User: The target is a DinB-like domain-containing protein from Flavobacteriales, possibly just one domain of it.
Target sequence: MDIFRLIQDIKRHLKLSFDEVDRWFDKDKETLNFQPSNGGWTIQQILEHIYLTNFYLLILIEKGSKKAIRNYQNLDLNIEIKNYSFDQKKFEKVGEYGAFEWIRPEHMEPKGELNLNEIRSLISQQYDQCLDYLDLMKNGEGLLCKTTMTVNELGKINVYEYIYFLSLHAQRHVTQMKNNELETIKNLKK
Starting minibinder, 64 residues: MTEEEKKVEKYVEKFVKEYGEFKKKGSAAYYEFQRQIIRFAAGLSDDGIDKFFTLLDKRIKELQ

Co-folded model of the target and the binder:
Amino acid sequence: MDIFRLIQDIKRHLKLSFDEVDRWFDKDKETLNFQPSNGGWTIQQILEHIYLTNFYLLILIEKGSKKAIRNYQNLDLNIEIKNYSFDQKKFEKVGEYGAFEWIRPEHMEPKGELNLNEIRSLISQQYDQCLDYLDLMKNGEGLLCKTTMTVNELGKINVYEYIYFLSLHAQRHVTQMKNNELETIKNLKK
Amino acid sequence: MTEEEKKVEKYVEKFVKEYGEFKKKGSAAYYEFQRQIIRFAAGLSDDGIDKFFTLLDKRIKELQ
Repeated sequence: MDIFRLIQDIKRHLKLSFDEVDRWFDKDKETLNFQPSNGGWTIQQILEHIYLTNFYLLILIEKGSKKAIRNYQNLDLNIEIKNYSFDQKKFEKVGEYGAFEWIRPEHMEPKGELNLNEIRSLISQQYDQCLDYLDLMKNGEGLLCKTTMTVNELGKINVYEYIYFLSLHAQRHVTQMKNNELETIKNLKK
Repeated sequence: MTEEEKKVEKYVEKFVKEYGEFKKKGSAAYYEFQRQIIRFAAGLSDDGIDKFFTLLDKRIKELQ
């Protein structure tokens, strides 16, 4: 496995996802606050959910990165790199809105604790944290720790795959926000 | 109550008391507060992380 290419691919996905999420903060208040007819989250609530999920995932990424660095002292990293295969198909459904049912903890539900400017700033800083973890693990160290992801189809994933999952979760919710915006536009024309 | 559970409750109270201070000082200070939480929680078991995050979120919600 080419670790440099894997990291560059993850960085590309992070940038695309975070840039797109950031543009949603510039929508007008009517669009951001529109309650969809199915009773789902507003766009503002979706943005808060993205932040809350990123925060939780960064705890797991911090834990995994520290364990991976400790394991490097006792493992042959070259063997792990040689045997690693990134299964992109395994993750394709994570980014697809509606592809499977997510079971999420209550603390990831938006609660209105933060205003939009706070959420925007925190999400931007979470992007920088992800880049810092990728730099910390630039030699393949992220392969040396696997933990179980709560999404049933993923099983045990390494630290690079946790960071990739984080970007795909954001992409999934961009589609959800687009659907909310389309409904808002329809209601404004009435 | 386990030693980890006691530690979780102690640090949740610590972070709750500090929450408003760091938030008021601006995004850079609040970001550093978030990083302190991440570093603490990353030292917990998986069950400890879930309990910590749930309890912290509940207690911060009560401040609002």
What is the site like?

Advisor: It is mostly helical. Binder helices 2 and 3 cover a hydrophobic patch around the target's F55, Y56 and I59, bordered by charged residues such as E62 and K63. All structures and outcomes here are computed, not measured.

User: What do A41->D and A42->S do in binder helix 2?

Advisor: They are predicted to be very harmful. In the parent, the best design so far, A41 touches target I59, and A42 meets E62 and K63. The variant has no reliable placement, perhaps because a charge beside I59 is costly.

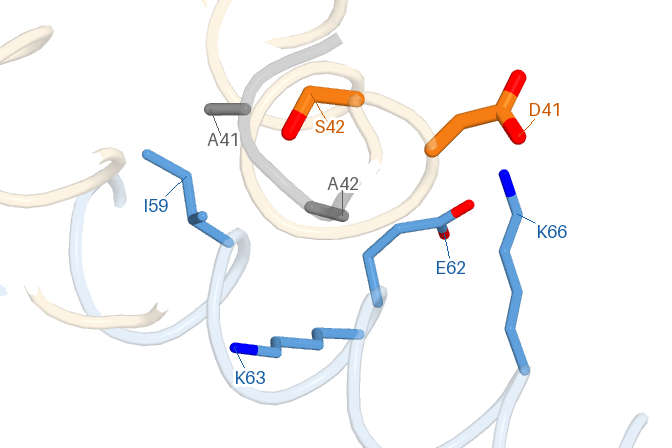
A41->D and A42->S overlaid on the parent's pose near I59, E62 and K63, with old side chains gray, new ones orange and target residues blue. Throughout, dashed lines are the polar contacts of just the one model drawn; only those that persist from model to model count as bonds in the text.

User: And Q34->V with I38->L, in the same helix?

Advisor: The prediction is very harmful. Q34 hydrogen-bonds to target Y51, while I38 nestles among F55, L58, I59 and E62. No dependable binding mode emerges, so either substitution could be responsible.

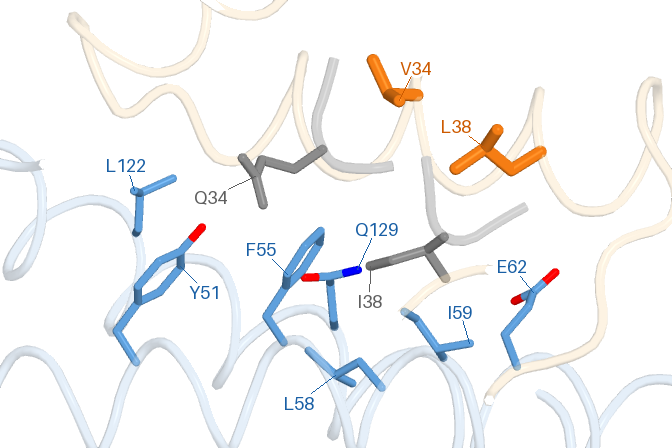
Q34->V and I38->L overlaid on the parent's pose near Y51, F55, L58 and I59.

User: What about A42->V with D46->A?

Advisor: This pair is predicted to be very harmful, leaving the docking uncertain. Alanine cannot make the salt bridge from helix 3's D46 to target K63, and valine may crowd A42's spot.

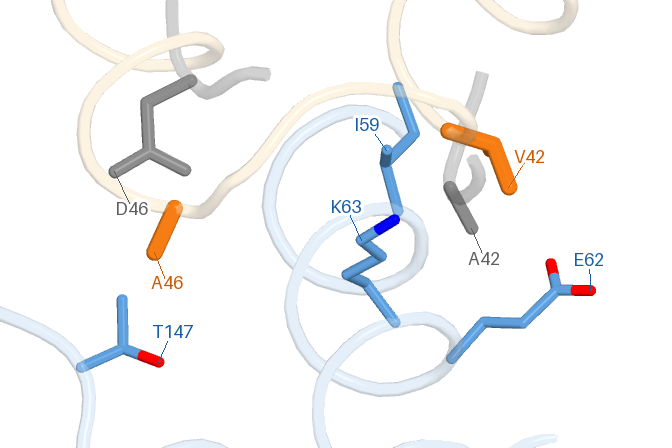
A42->V and D46->A near target I59, E62 and K63.

User: S27->T in helix 2 with D57->P in helix 3?

Advisor: Together they are predicted to be helpful, and this variant becomes the parent. Serine only grazes the target, whereas threonine, with its extra methyl, rests against S121 and L122. Position 57 trades a salt bridge with target K111 for contact with H107. Either change could account for the gain.

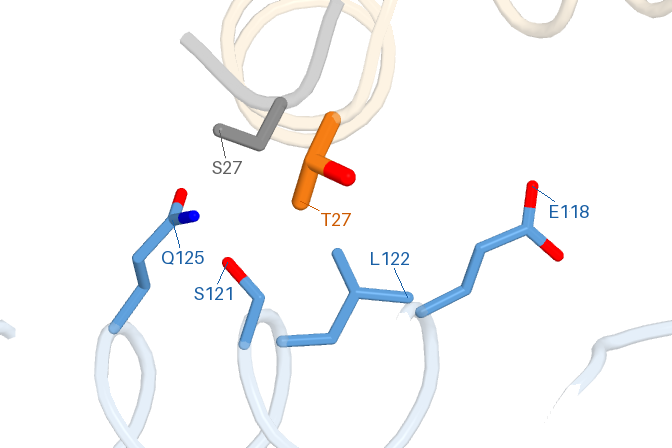
S27->T beside target S121 and L122.

User: How do A41->F and A42->D fare?

Advisor: They are predicted to be very harmful. F41 still touches target I59 and D42 forms a salt bridge with K66, but the binder shifts, losing the Q34 bond to Y51 and the I38 contact with F55. Larger side chains may not fit here.

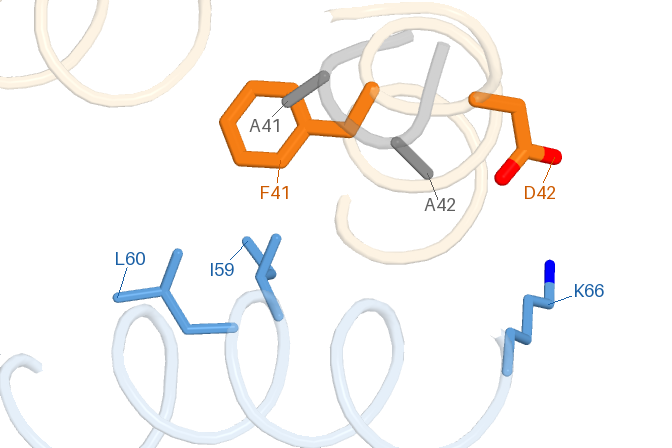
A41->F and A42->D near target I59, L60 and K66, with the parent overlaid on the new pose.

User: Y31->A, in helix 2?

Advisor: It is predicted to be harmless, with no real gain, so the parent stays. Tyrosine touches target L122 and hydrogen-bonds to Q129 and the Q125 backbone. Alanine retains only contact with Q125, though binder R35 now reaches Q129. Those hydrogen bonds seem to contribute little.

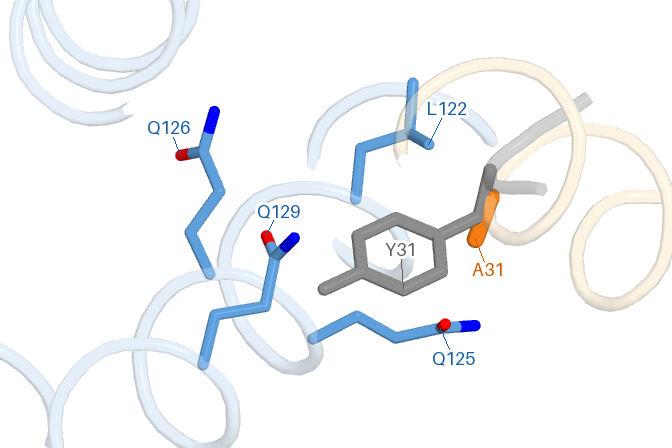
Y31->A near target L122, Q125 and Q129.

User: E13->L in helix 1 with F53->L in helix 3?

Advisor: The pair is predicted to be helpful and is carried forward. Position 13 has no lasting target contact either way. L53 meets the same F55, Y56, I59 and H107 as phenylalanine, while binder D50 switches its hydrogen bond from Y56 to H107. Leucine may fit better, but its effect is not isolated.

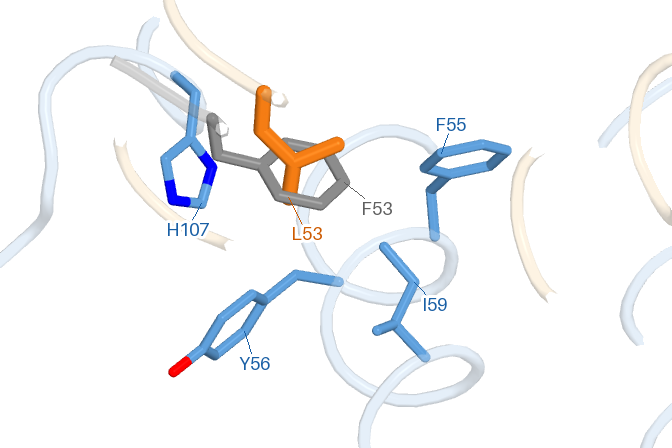
F53->L among target F55, Y56, I59 and H107.

User: Suppose we restore both starting residues with L53->F and P57->D?

Advisor: That is predicted to be harmful. F53 has the same neighbors, and D57 regains its salt bridge with target K111, but D50 loses its bond to H107. An added salt bridge evidently guarantees nothing.

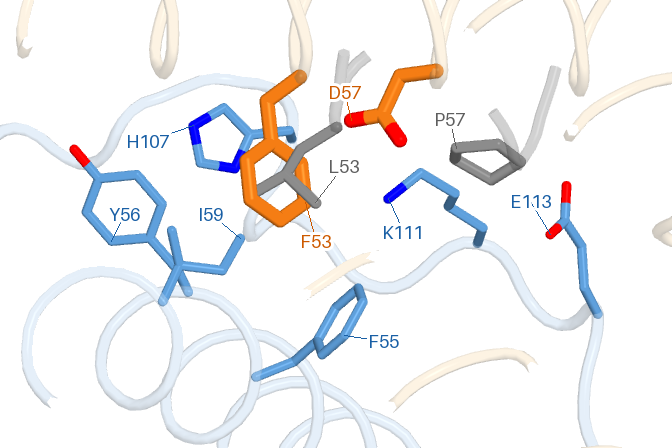
L53->F and P57->D near target F55, H107 and K111.

User: A42->V, D46->S and T54->G?

Advisor: A very harmful result is predicted. V42 keeps alanine's contacts with target E62 and K63, but S46 loses the K63 salt bridge. Position 54 hardly meets the target, though glycine could loosen helix 3.

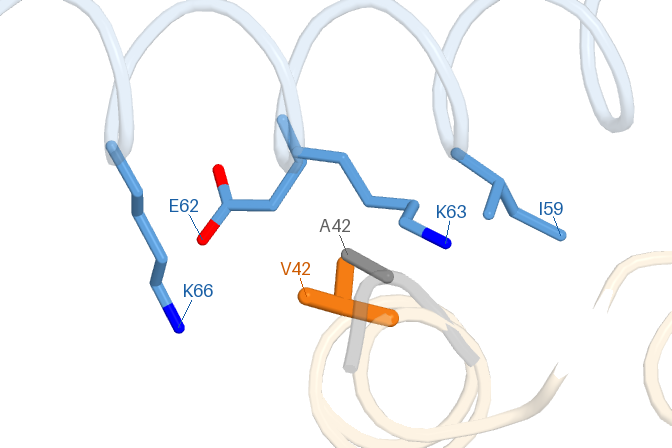
A42->V beside target E62 and K63.

User: K23->T in helix 1, with Q34->M and R39->N?

Advisor: These are predicted to be very harmful. T23 gives up lysine's salt bridge with target E118. M34 touches F55 but loses glutamine's contacts with Y51 and L122. N39 gains a hydrogen bond to K66, which apparently cannot compensate.

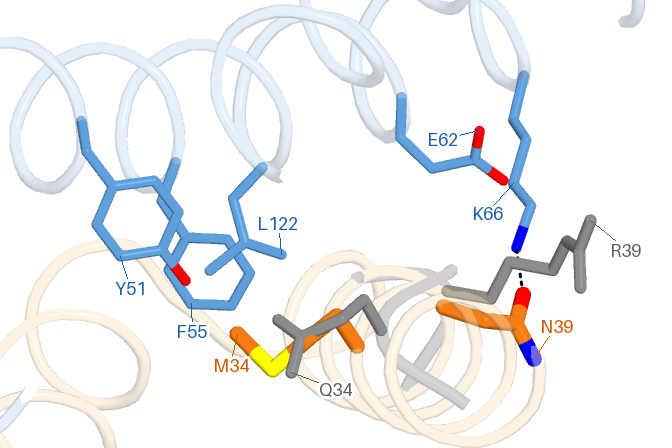
Q34->M and R39->N near target Y51, F55 and K66.

User: What does Y31->A do in the current parent?

Advisor: Again it is predicted to be harmless, and the parent is unchanged. Tyrosine's contacts with target S121 and L122 vanish, leaving Q125. The ring appears dispensable.

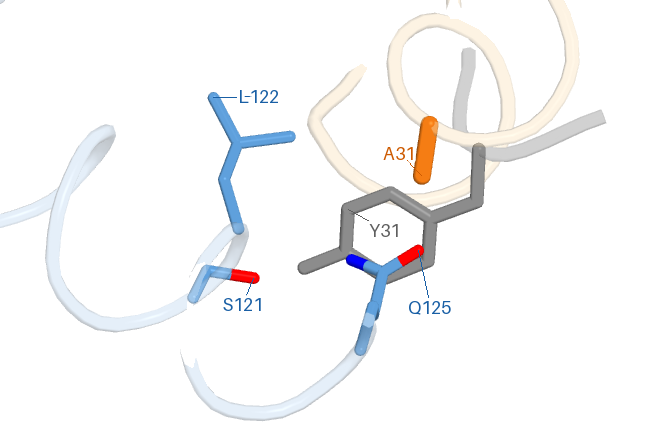
Y31->A near target S121, L122 and Q125.

User: And P57->R?

Advisor: This substitution is predicted to be helpful, giving a new parent. Proline only brushes target E113. Arginine forms salt bridges with E48 and E113, lies against L52 and H107, and hydrogen-bonds to the backbone of H107 and E109. Its long, positive side chain seems well matched to these acids and backbone carbonyls.

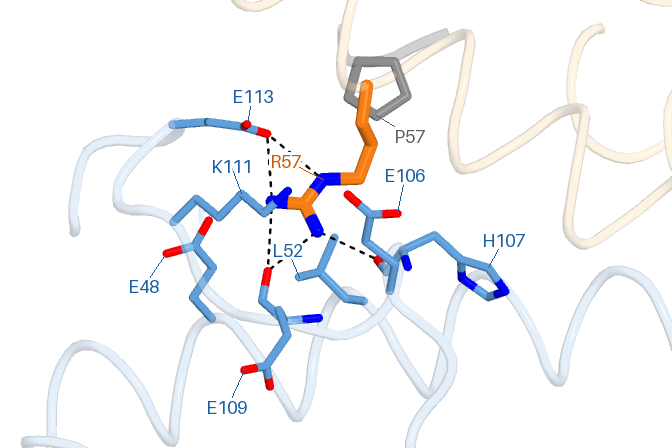
P57->R among target E48, L52, H107, E109 and E113.

User: Y31->F, Q34->L and G43->N, all in helix 2?

Advisor: The combination is predicted to be helpful and is kept. F31 loses tyrosine's hydrogen bonds to target S121 but still touches L122 and Q125. L34 gives up the Y51 bond while staying against F55, a natural partner for leucine. N43 hydrogen-bonds to K66, where glycine had no stable contact. The credit cannot be divided.

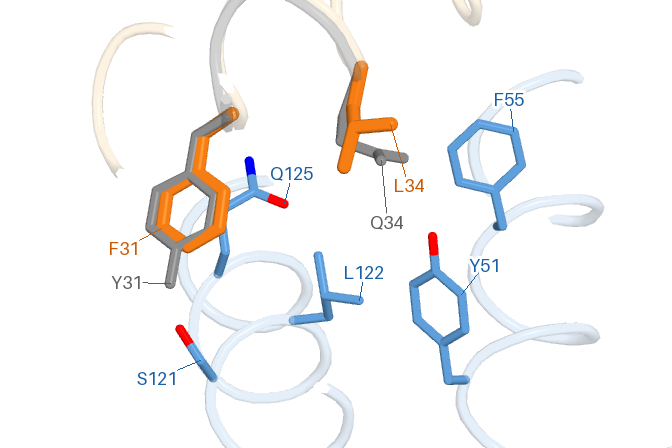
Y31->F and Q34->L near target Y51, F55, L122 and Q125.

User: R39->K with L53->E?

Advisor: They are predicted to be harmful. Position 39 scarcely reaches the target with either residue. E53 loses contact with Y56 and puts a charge against F55 and I59, the likelier cause.

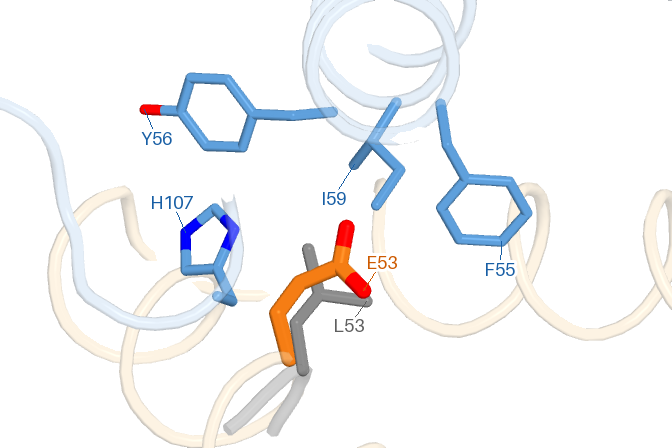
L53->E among target F55, Y56, I59 and H107.

User: F31->Y, L53->R and R57->F?

Advisor: This variant is predicted to be very harmful. The binder shifts, and although Y31 bonds to target D132 and R53 pairs with E113, position 53 leaves I59 and H107. F57 touches L114 instead of making arginine's polar network. Binder K23, L34 and N43 also lose E118, F55 and K66, respectively.

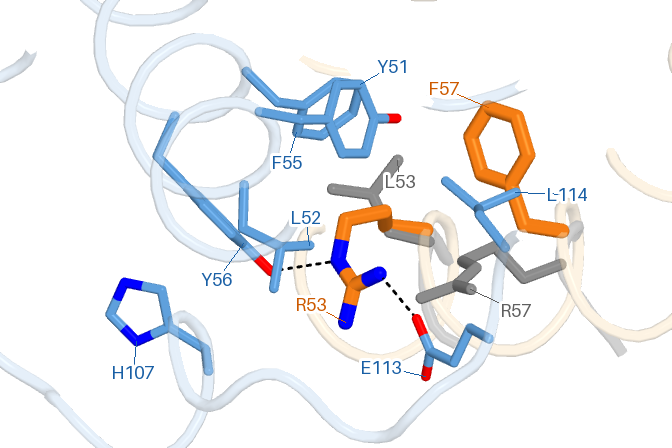
L53->R and R57->F near target F55, H107 and E113, with the parent overlaid on the new pose.

User: Which design comes out best, and what does this target want?

Advisor: The best carries E13->L, S27->T, Y31->F, Q34->L, G43->N, F53->L and D57->R. It is predicted to be far better than the start, with a confidently modelled interface.
Final sequence: MTEEEKKVEKYVLKFVKEYGEFKKKGTAAYFEFLRQIIRFAANLSDDGIDKFLTLLRKRIKELQ

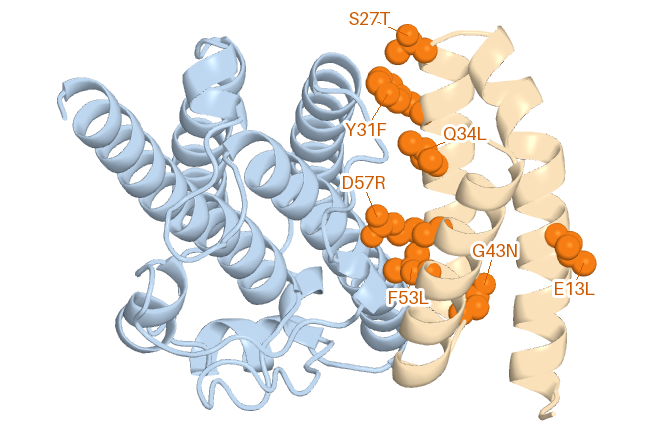
The final complex, with the target pale blue, the binder pale orange and side chains that differ from the start as orange spheres.

The predictions favor a hydrophobic center, with binder L34, I37, I38, I49 and L53 covering the target's F55, Y56 and I59 patch, and small alanines at 41 and 42. Around it they favor complementary polar groups: K23 for target E118, N43 for K66, D46 for K63, D50 for H107, and arginine at 57 for E113 and the nearby backbone. Position 31 tolerates losing its ring.

They argue against charge at 53, larger or polar residues at 41 and 42, and losing the salt bridges of K23 or D46. Those warnings come from combined substitutions, so they are less certain than the predicted benefit of R57, which a single substitution isolates.